# Editing a nanobody against MopA

The target is the bacterial molybdenum-pterin-binding protein MopA.

Target sequence: MDIKFELRYKIWLDRNGKAFGDGPLELLKNIEKNGSLSKAAKEMNMSYSQAWNLLNTIEKRLGIKLVVSKAGGENGGGSEVTDEAKALMKKYEEFREKVDNSLCSIFNEIFN

Starting nanobody, numbered sequentially along its chain: QVQLVESGGGLVQAGGSLRLSCAASGFSITFANKAWYRQAPGKEREWVAAIRGFSGTTKYADSVKGRFTISRDNAKNTVYLQMNSLKPEDTAVYYCYVNRNQEYWGQGTQVTVSA

Structure prediction before any mutation:
């Protein structure tokens, strides 16, 4: 039988519920890029409220702050990604890269 | 709204080069799996090249391997197809494809390679 499949999967890190994953990673990278939770949320097609609730939930589950307010900055307020968040993001990116390589290798061995 | 917009197509002589661009708006494609497909008149749409979002691993159809290069610029939310050593049989409409929880297709850009 010559059926062609494409590999797709979902993965996240759990700590009393979903504590980190592709969505949180992307949001944090957009905050780092834009200096603004509001603009980062817009780029992900999320309301400000949705993005704020996501961050608040995962911060509670992780027990660390991921984003802090940058009050009194050059254009008033803003958002800054913490050093703890940057470290987690880097580890998660490395994890996901290795997982993707490994899963693709396994998939090709079995189905192609 | 989510959009994929291809550009960079045109008329080129055999042996020439073109660079296609696919700019995404309304969502980030950084971690999405991305691909280029093409469809010649009267033929089925065929896969050309792919790049995986997290690993950056690339794959190419045999017909274009060594001549085409897929790449990405995450800062510009854009995927590219560099096409070198073009042949008349590369003539087709080229489509950008992105998979992020669901499939997204661009409108296509025409590439015509004259002898």

Every structure and outcome here is a computed prediction, with no experiment to confirm it.

## Round 1: T57R

What would you expect T57R, in the binder's CDR2 loop, to do to binding strength?

Result: Predicted binding strengthens, and this variant becomes the current lead. T57 hydrogen-bonds to target N101. Arginine keeps that bond and also lies against target N101 and C104, while binder R52 gains a hydrogen bond to the backbone of target L7. The longer reach plausibly helps.

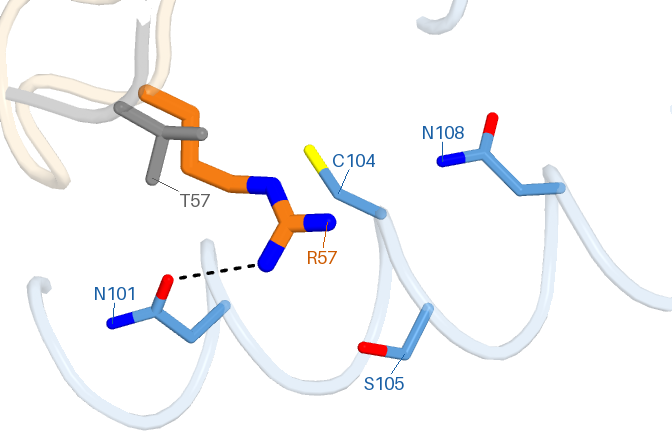
T57R beside target N101, C104, S105 and N108, with the old side chain gray, the new one orange and target residues blue. In every panel, a dashed line is a polar contact in that particular model; the discussion ignores those that don't recur across predictions.

## Round 2: G26I and F54Q

With G26I in CDR1 and F54Q in CDR2, does the binder lose or gain affinity?

Result: It loses a great deal of predicted affinity, and cannot be placed reliably on the target. Binder G26 only grazes target K42 and E43, whereas F54 rests against target D22, L25 and R96. Losing the aromatic ring is the likelier cause, though the paired edits leave that open.

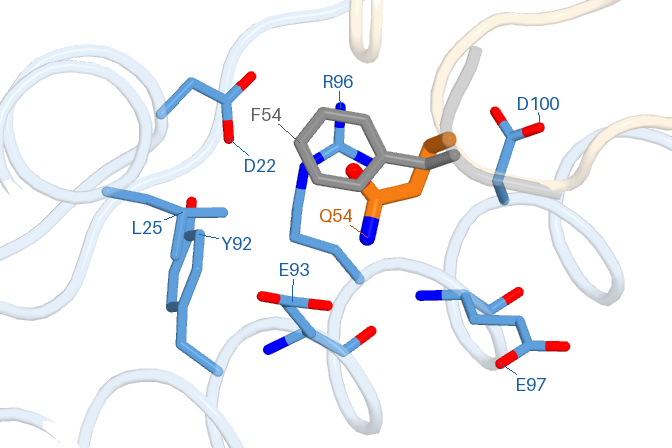
F54Q laid onto the earlier design's pose, near target D22, L25 and R96.

## Round 3: G26L

Does G26L improve recognition of the target?

Result: No; predicted recognition is about the same, and the lead stays. Like glycine, leucine merely brushes target E43. This peripheral position seems to tolerate bulk without profiting from it, which points further toward F54Q as the trouble in round 2.

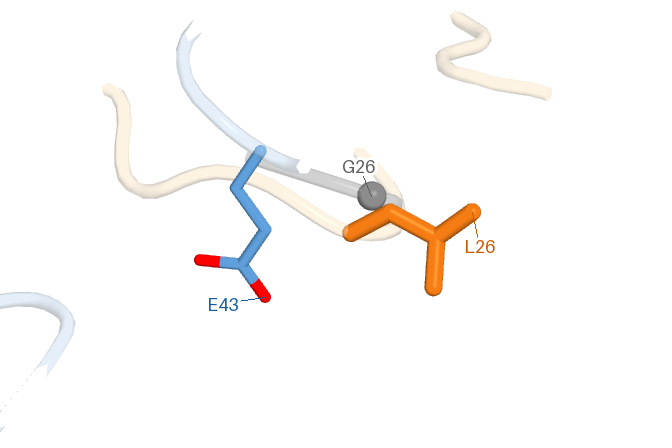
G26L near target E43, with the old binder laid onto the new pose.

## Round 4: R52Y and S55Y

What should two tyrosines in CDR2, R52Y and S55Y, do to binding, if anything?

Result: They weaken predicted binding sharply, leaving no dependable pose. In the lead, R52 forms a salt bridge with target D100, and S55 hydrogen-bonds to the same residue. Tyrosines remove the positive charge and may crowd this acidic site, but their separate effects cannot be told apart.

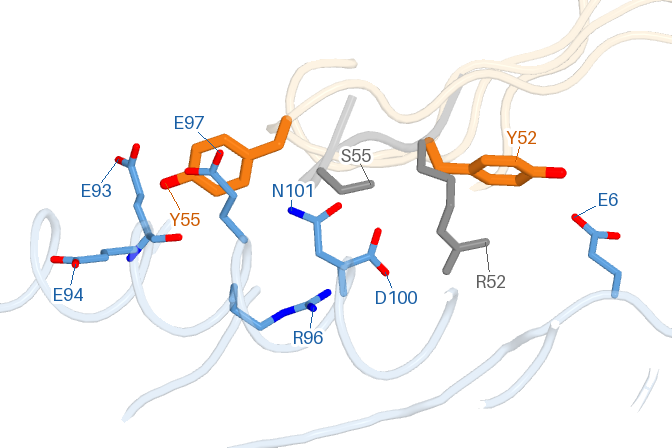
R52Y and S55Y laid onto the earlier design's pose, with target residues including E97, D100 and N101.

## Round 5: R52V

Does R52V alone gain or lose affinity relative to the current lead?

Result: Predicted affinity falls steeply, and the binder's placement becomes uncertain. Besides pairing with target D100, R52 hydrogen-bonds to the backbone of target L7 and leans on target C104. Short, uncharged valine presumably has neither the reach nor the polar groups to replace it.

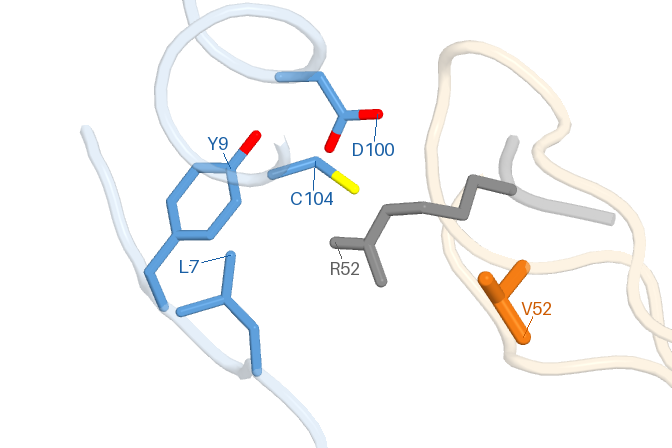
R52V among target L7, Y9, D100 and C104.

## Round 6: S28L and R57L

Do S28L in CDR1 and R57L in CDR2 bring better recognition?

Result: Yes, predicted recognition improves, and both edits enter the lead. S28 only skims target E26 and N30. L28 settles against target E26 and K29, whose side chains have carbon stretches that suit a leucine, and makes a backbone hydrogen bond to E26.

L57 gives up the hydrogen bond to target N101 but stays against N101 and C104. Elsewhere, binder F31 gains contact with target D22, and binder R52 loses its close packing with target D100. The new contacts of L28 are a tempting explanation, but neither edit is isolated.

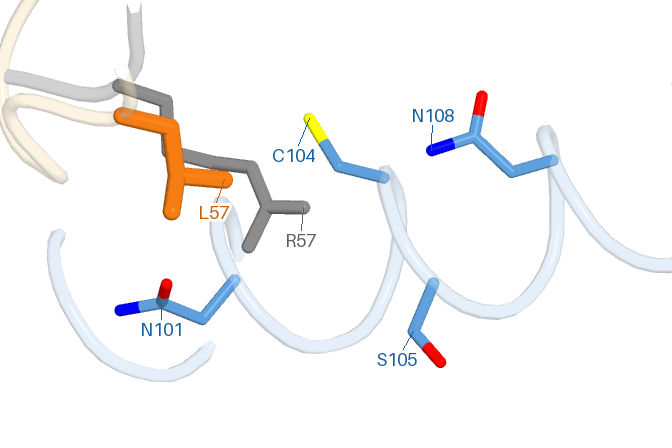
R57L beside target N101, C104, S105 and N108.

## Round 7: F54Q and L57I

How would you expect binding to respond to F54Q combined with L57I?

Result: Modelled binding is far weaker, with no trustworthy pose. Glutamine again replaces the ring that meets target D22, L25 and R96, while isoleucine shifts a branch point beside target N101 and C104. Two large losses now share F54Q, making it the main suspect without clearing L57I.

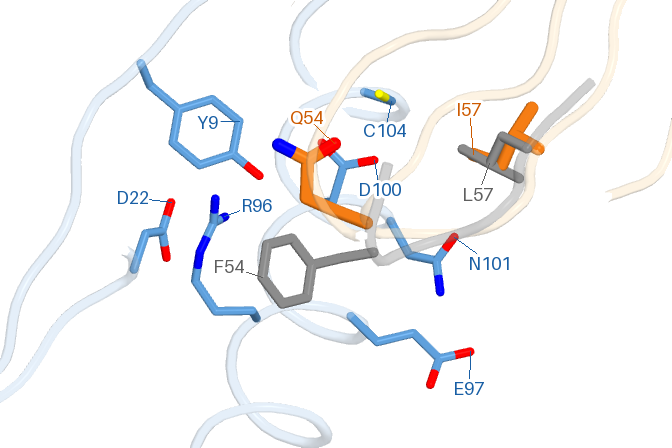
F54Q and L57I with target residues including D22, R96, N101 and C104.

## Round 8: G53P

Is affinity lost or gained with G53P, in CDR2?

Result: Predicted affinity rises, and P53 joins the lead. Both glycine and proline make only glancing contact with target D100. Binder S55 gains contact with target N101, while binder N99 loses a hydrogen bond to target R8. These contacts do not clearly explain the gain; proline may restrict the backbone in a shape that suits its neighbours.

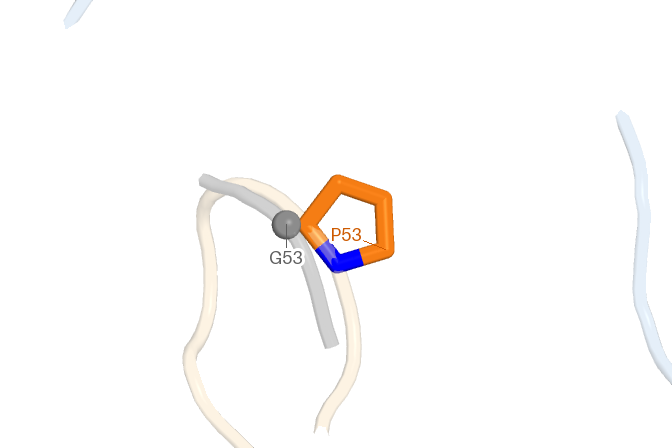
G53P, with no target residue close enough to be drawn.

## Round 9: L57F

Does L57F help the binder recognize MopA?

Result: No, predicted recognition worsens, so leucine stays. L57 sits against target C104, whereas phenylalanine keeps no consistent contact with the target. Both are hydrophobic, so shape probably matters: the rigid ring may be unable to settle where leucine does.

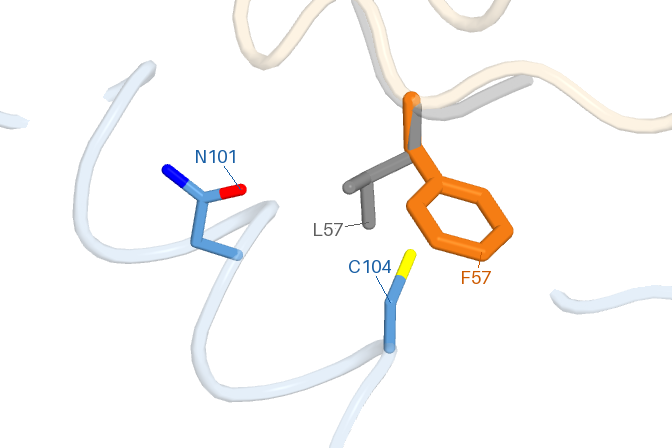
L57F beside target N101 and C104.

## Round 10: F27L and L57R

What, if anything, should F27L in CDR1 together with L57R do to binding?

Result: Predicted binding hardly changes, and neither edit is kept. F27 has only marginal contact with target E26, and L27 has no steady partner. R57 hydrogen-bonds to target N101, including its backbone, and to target S105, while still meeting C104. The extra bonds bring the pair no net benefit, suggesting that the C104 contact shared by leucine and arginine matters more.

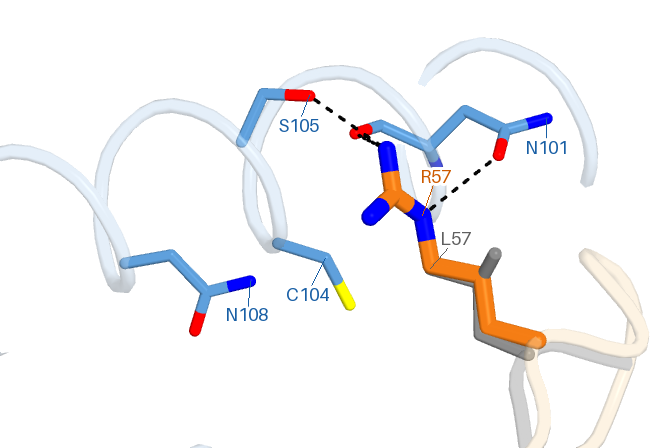
L57R beside target N101, C104, S105 and N108.

## Round 11: S55E

Would you say the S55E variant gains or loses affinity?

Result: It loses heavily in predicted affinity, and no convincing complex emerges. S55 hydrogen-bonds to target D100 and fits closely against D100 and N101. Glutamate is longer and brings a negative charge toward an acidic residue, so crowding and repulsion are both plausible.

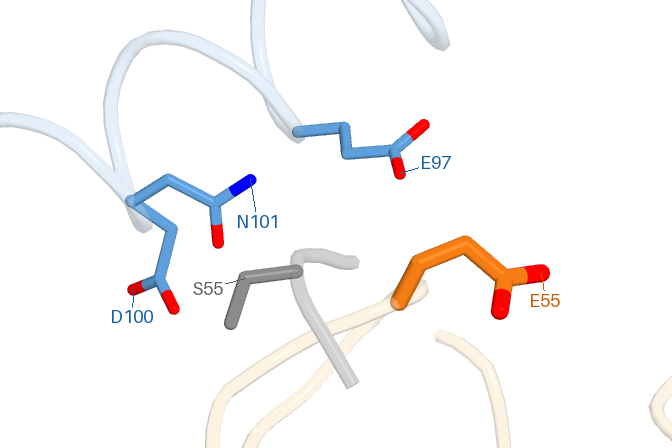
S55E near target E97, D100 and N101.

## Round 12: F54Y and S55T

Is recognition improved by F54Y and S55T together?

Result: No, predicted recognition is far worse. Y54 hydrogen-bonds to target D22 and lies against D22 and R96, but lacks phenylalanine's contact with target L25. T55 retains serine's contacts with target D100 and N101.

The added hydroxyl may draw the ring away from hydrophobic L25, or threonine's methyl group may strain the loop. The contacts alone do not account for so large a loss, and neither edit can be singled out.

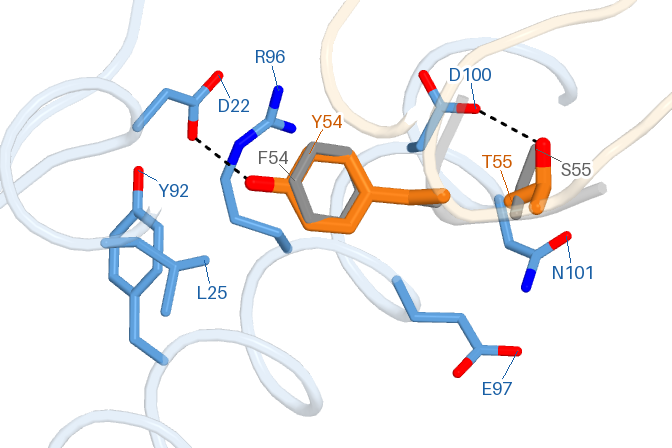
F54Y and S55T with target residues including D22, L25, R96, D100 and N101.

## Round 13: L57S

What effect on binding strength do you expect from L57S?

Result: Binding is predicted to weaken. Serine loses leucine's contact with target C104 and scarcely reaches target N101. Threonine, phenylalanine and serine all miss C104 and each fares worse than a residue that meets it, which supports reaching C104 as this position's job.

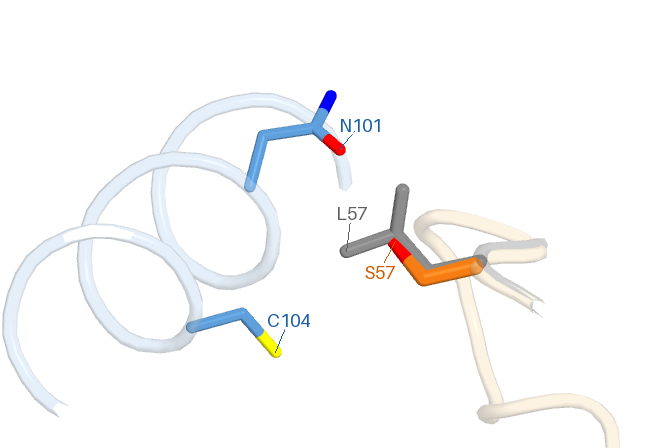
L57S beside target N101 and C104.

## Round 14: F54L

Against the current lead, does F54L lose affinity or gain it?

Result: Computed affinity drops sharply, and the pose is no longer well defined. F54 lies against target L25 and R96. Leucine preserves hydrophobic character, so that alone appears insufficient. A broad, flat ring may be needed to span the target's leucine and arginine.

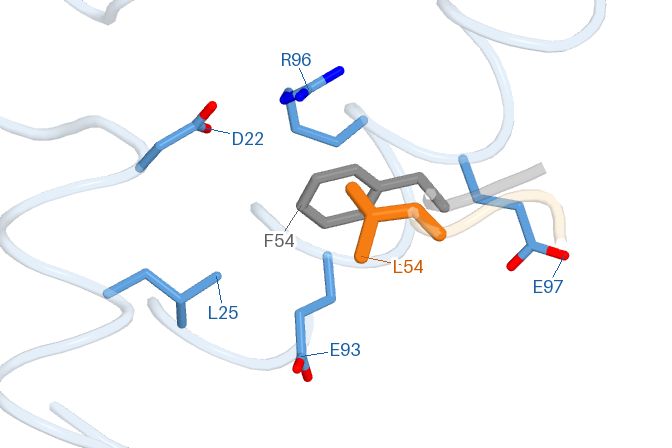
F54L among target D22, L25, E93, R96 and E97.

## Round 15: F54D

Does F54D give better recognition of the target?

Result: No, predicted recognition is much poorer, with no reliable binding arrangement. Aspartate could in principle pair with target R96. However, it removes the nonpolar surface facing target L25 and puts a negative charge near target D22, E93 and E97, which probably outweighs any attraction.

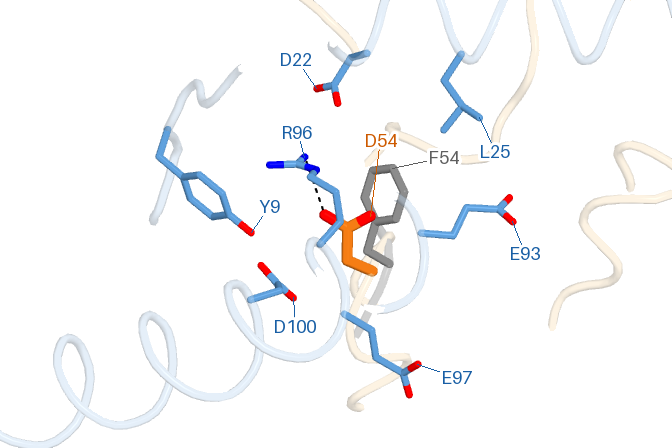
F54D with target residues including D22, L25, E93, R96 and E97.

## Round 16: F27T and S55D

What would F27T paired with S55D do to the strength of binding?

Result: Predicted binding weakens greatly, and the binder finds no settled position. F27 hardly meets target E26, though it could help support CDR1. Aspartate at binder position 55 replaces a hydrogen-bond donor with a negative charge beside target D100. The resemblance to S55E implicates S55D, but F27T may contribute.

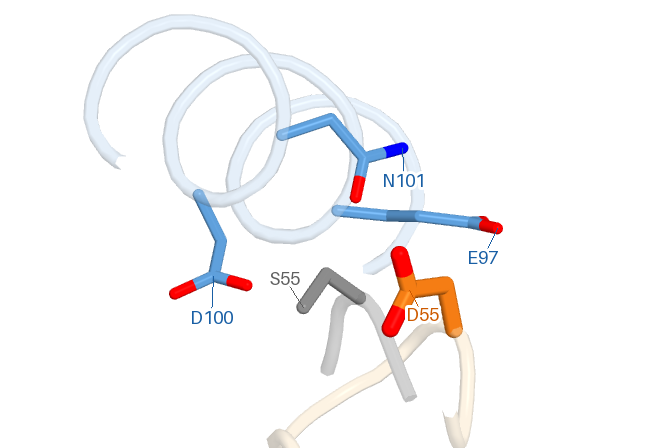
S55D near target E97, D100 and N101.

## Round 17: S55G

Does the binder gain or lose affinity with S55G?

Result: It loses predicted affinity, though less than with S55E, and the lead is unchanged. Glycine lacks the hydrogen bond to target D100 and only brushes target E97 and N101. Serine's hydroxyl therefore seems useful, although glycine may also loosen the loop.

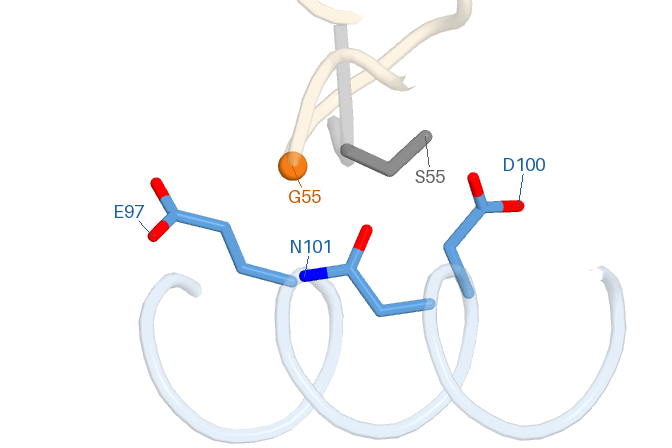
S55G near target E97, D100 and N101.

## The final design

The best design is the lead from round 8, carrying S28L, G53P and T57L, the last reached by way of arginine. Its predicted binding is far better than that of the starting nanobody, and its interface is modelled with moderate confidence.

Final sequence: QVQLVESGGGLVQAGGSLRLSCAASGFLITFANKAWYRQAPGKEREWVAAIRPFSGLTKYADSVKGRFTISRDNAKNTVYLQMNSLKPEDTAVYYCYVNRNQEYWGQGTQVTVSA

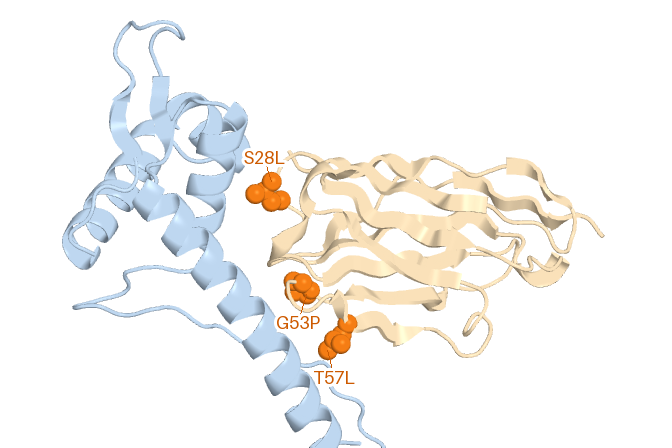
The whole final complex, with the target pale blue, the binder pale orange and side chains that differ from the start as orange spheres.

## What does MopA want from a binder?

The predictions favor an interface built around three CDR2 residues. Binder R52 supplies a long, positive side chain that pairs with target D100 and reaches target L7 and C104. Binder F54 sets a nonpolar aromatic ring against target L25 and R96. Binder S55 offers target D100 a small, neutral hydrogen-bond donor.

Around that core, they favor proline at binder position 53 and a side chain at 57 that reaches target C104, as leucine and arginine do. In CDR1 of the best design, L28 meets target E26 and K29, and F31 meets target D22, L25 and E26. In CDR3, binder R100 forms a salt bridge with target E26. F31 and R100 are never edited, so their importance rests on modelled contacts alone.

The predictions argue against valine at binder position 52, leucine or aspartate at 54, acidic residues or glycine at 55, and serine or phenylalanine at 57. Even the conservative pair F54Y and S55T fares badly, and the edits tried at binder positions 26 and 27 show no benefit. The favored designs keep R52, F54 and S55 intact and refine the residues around them.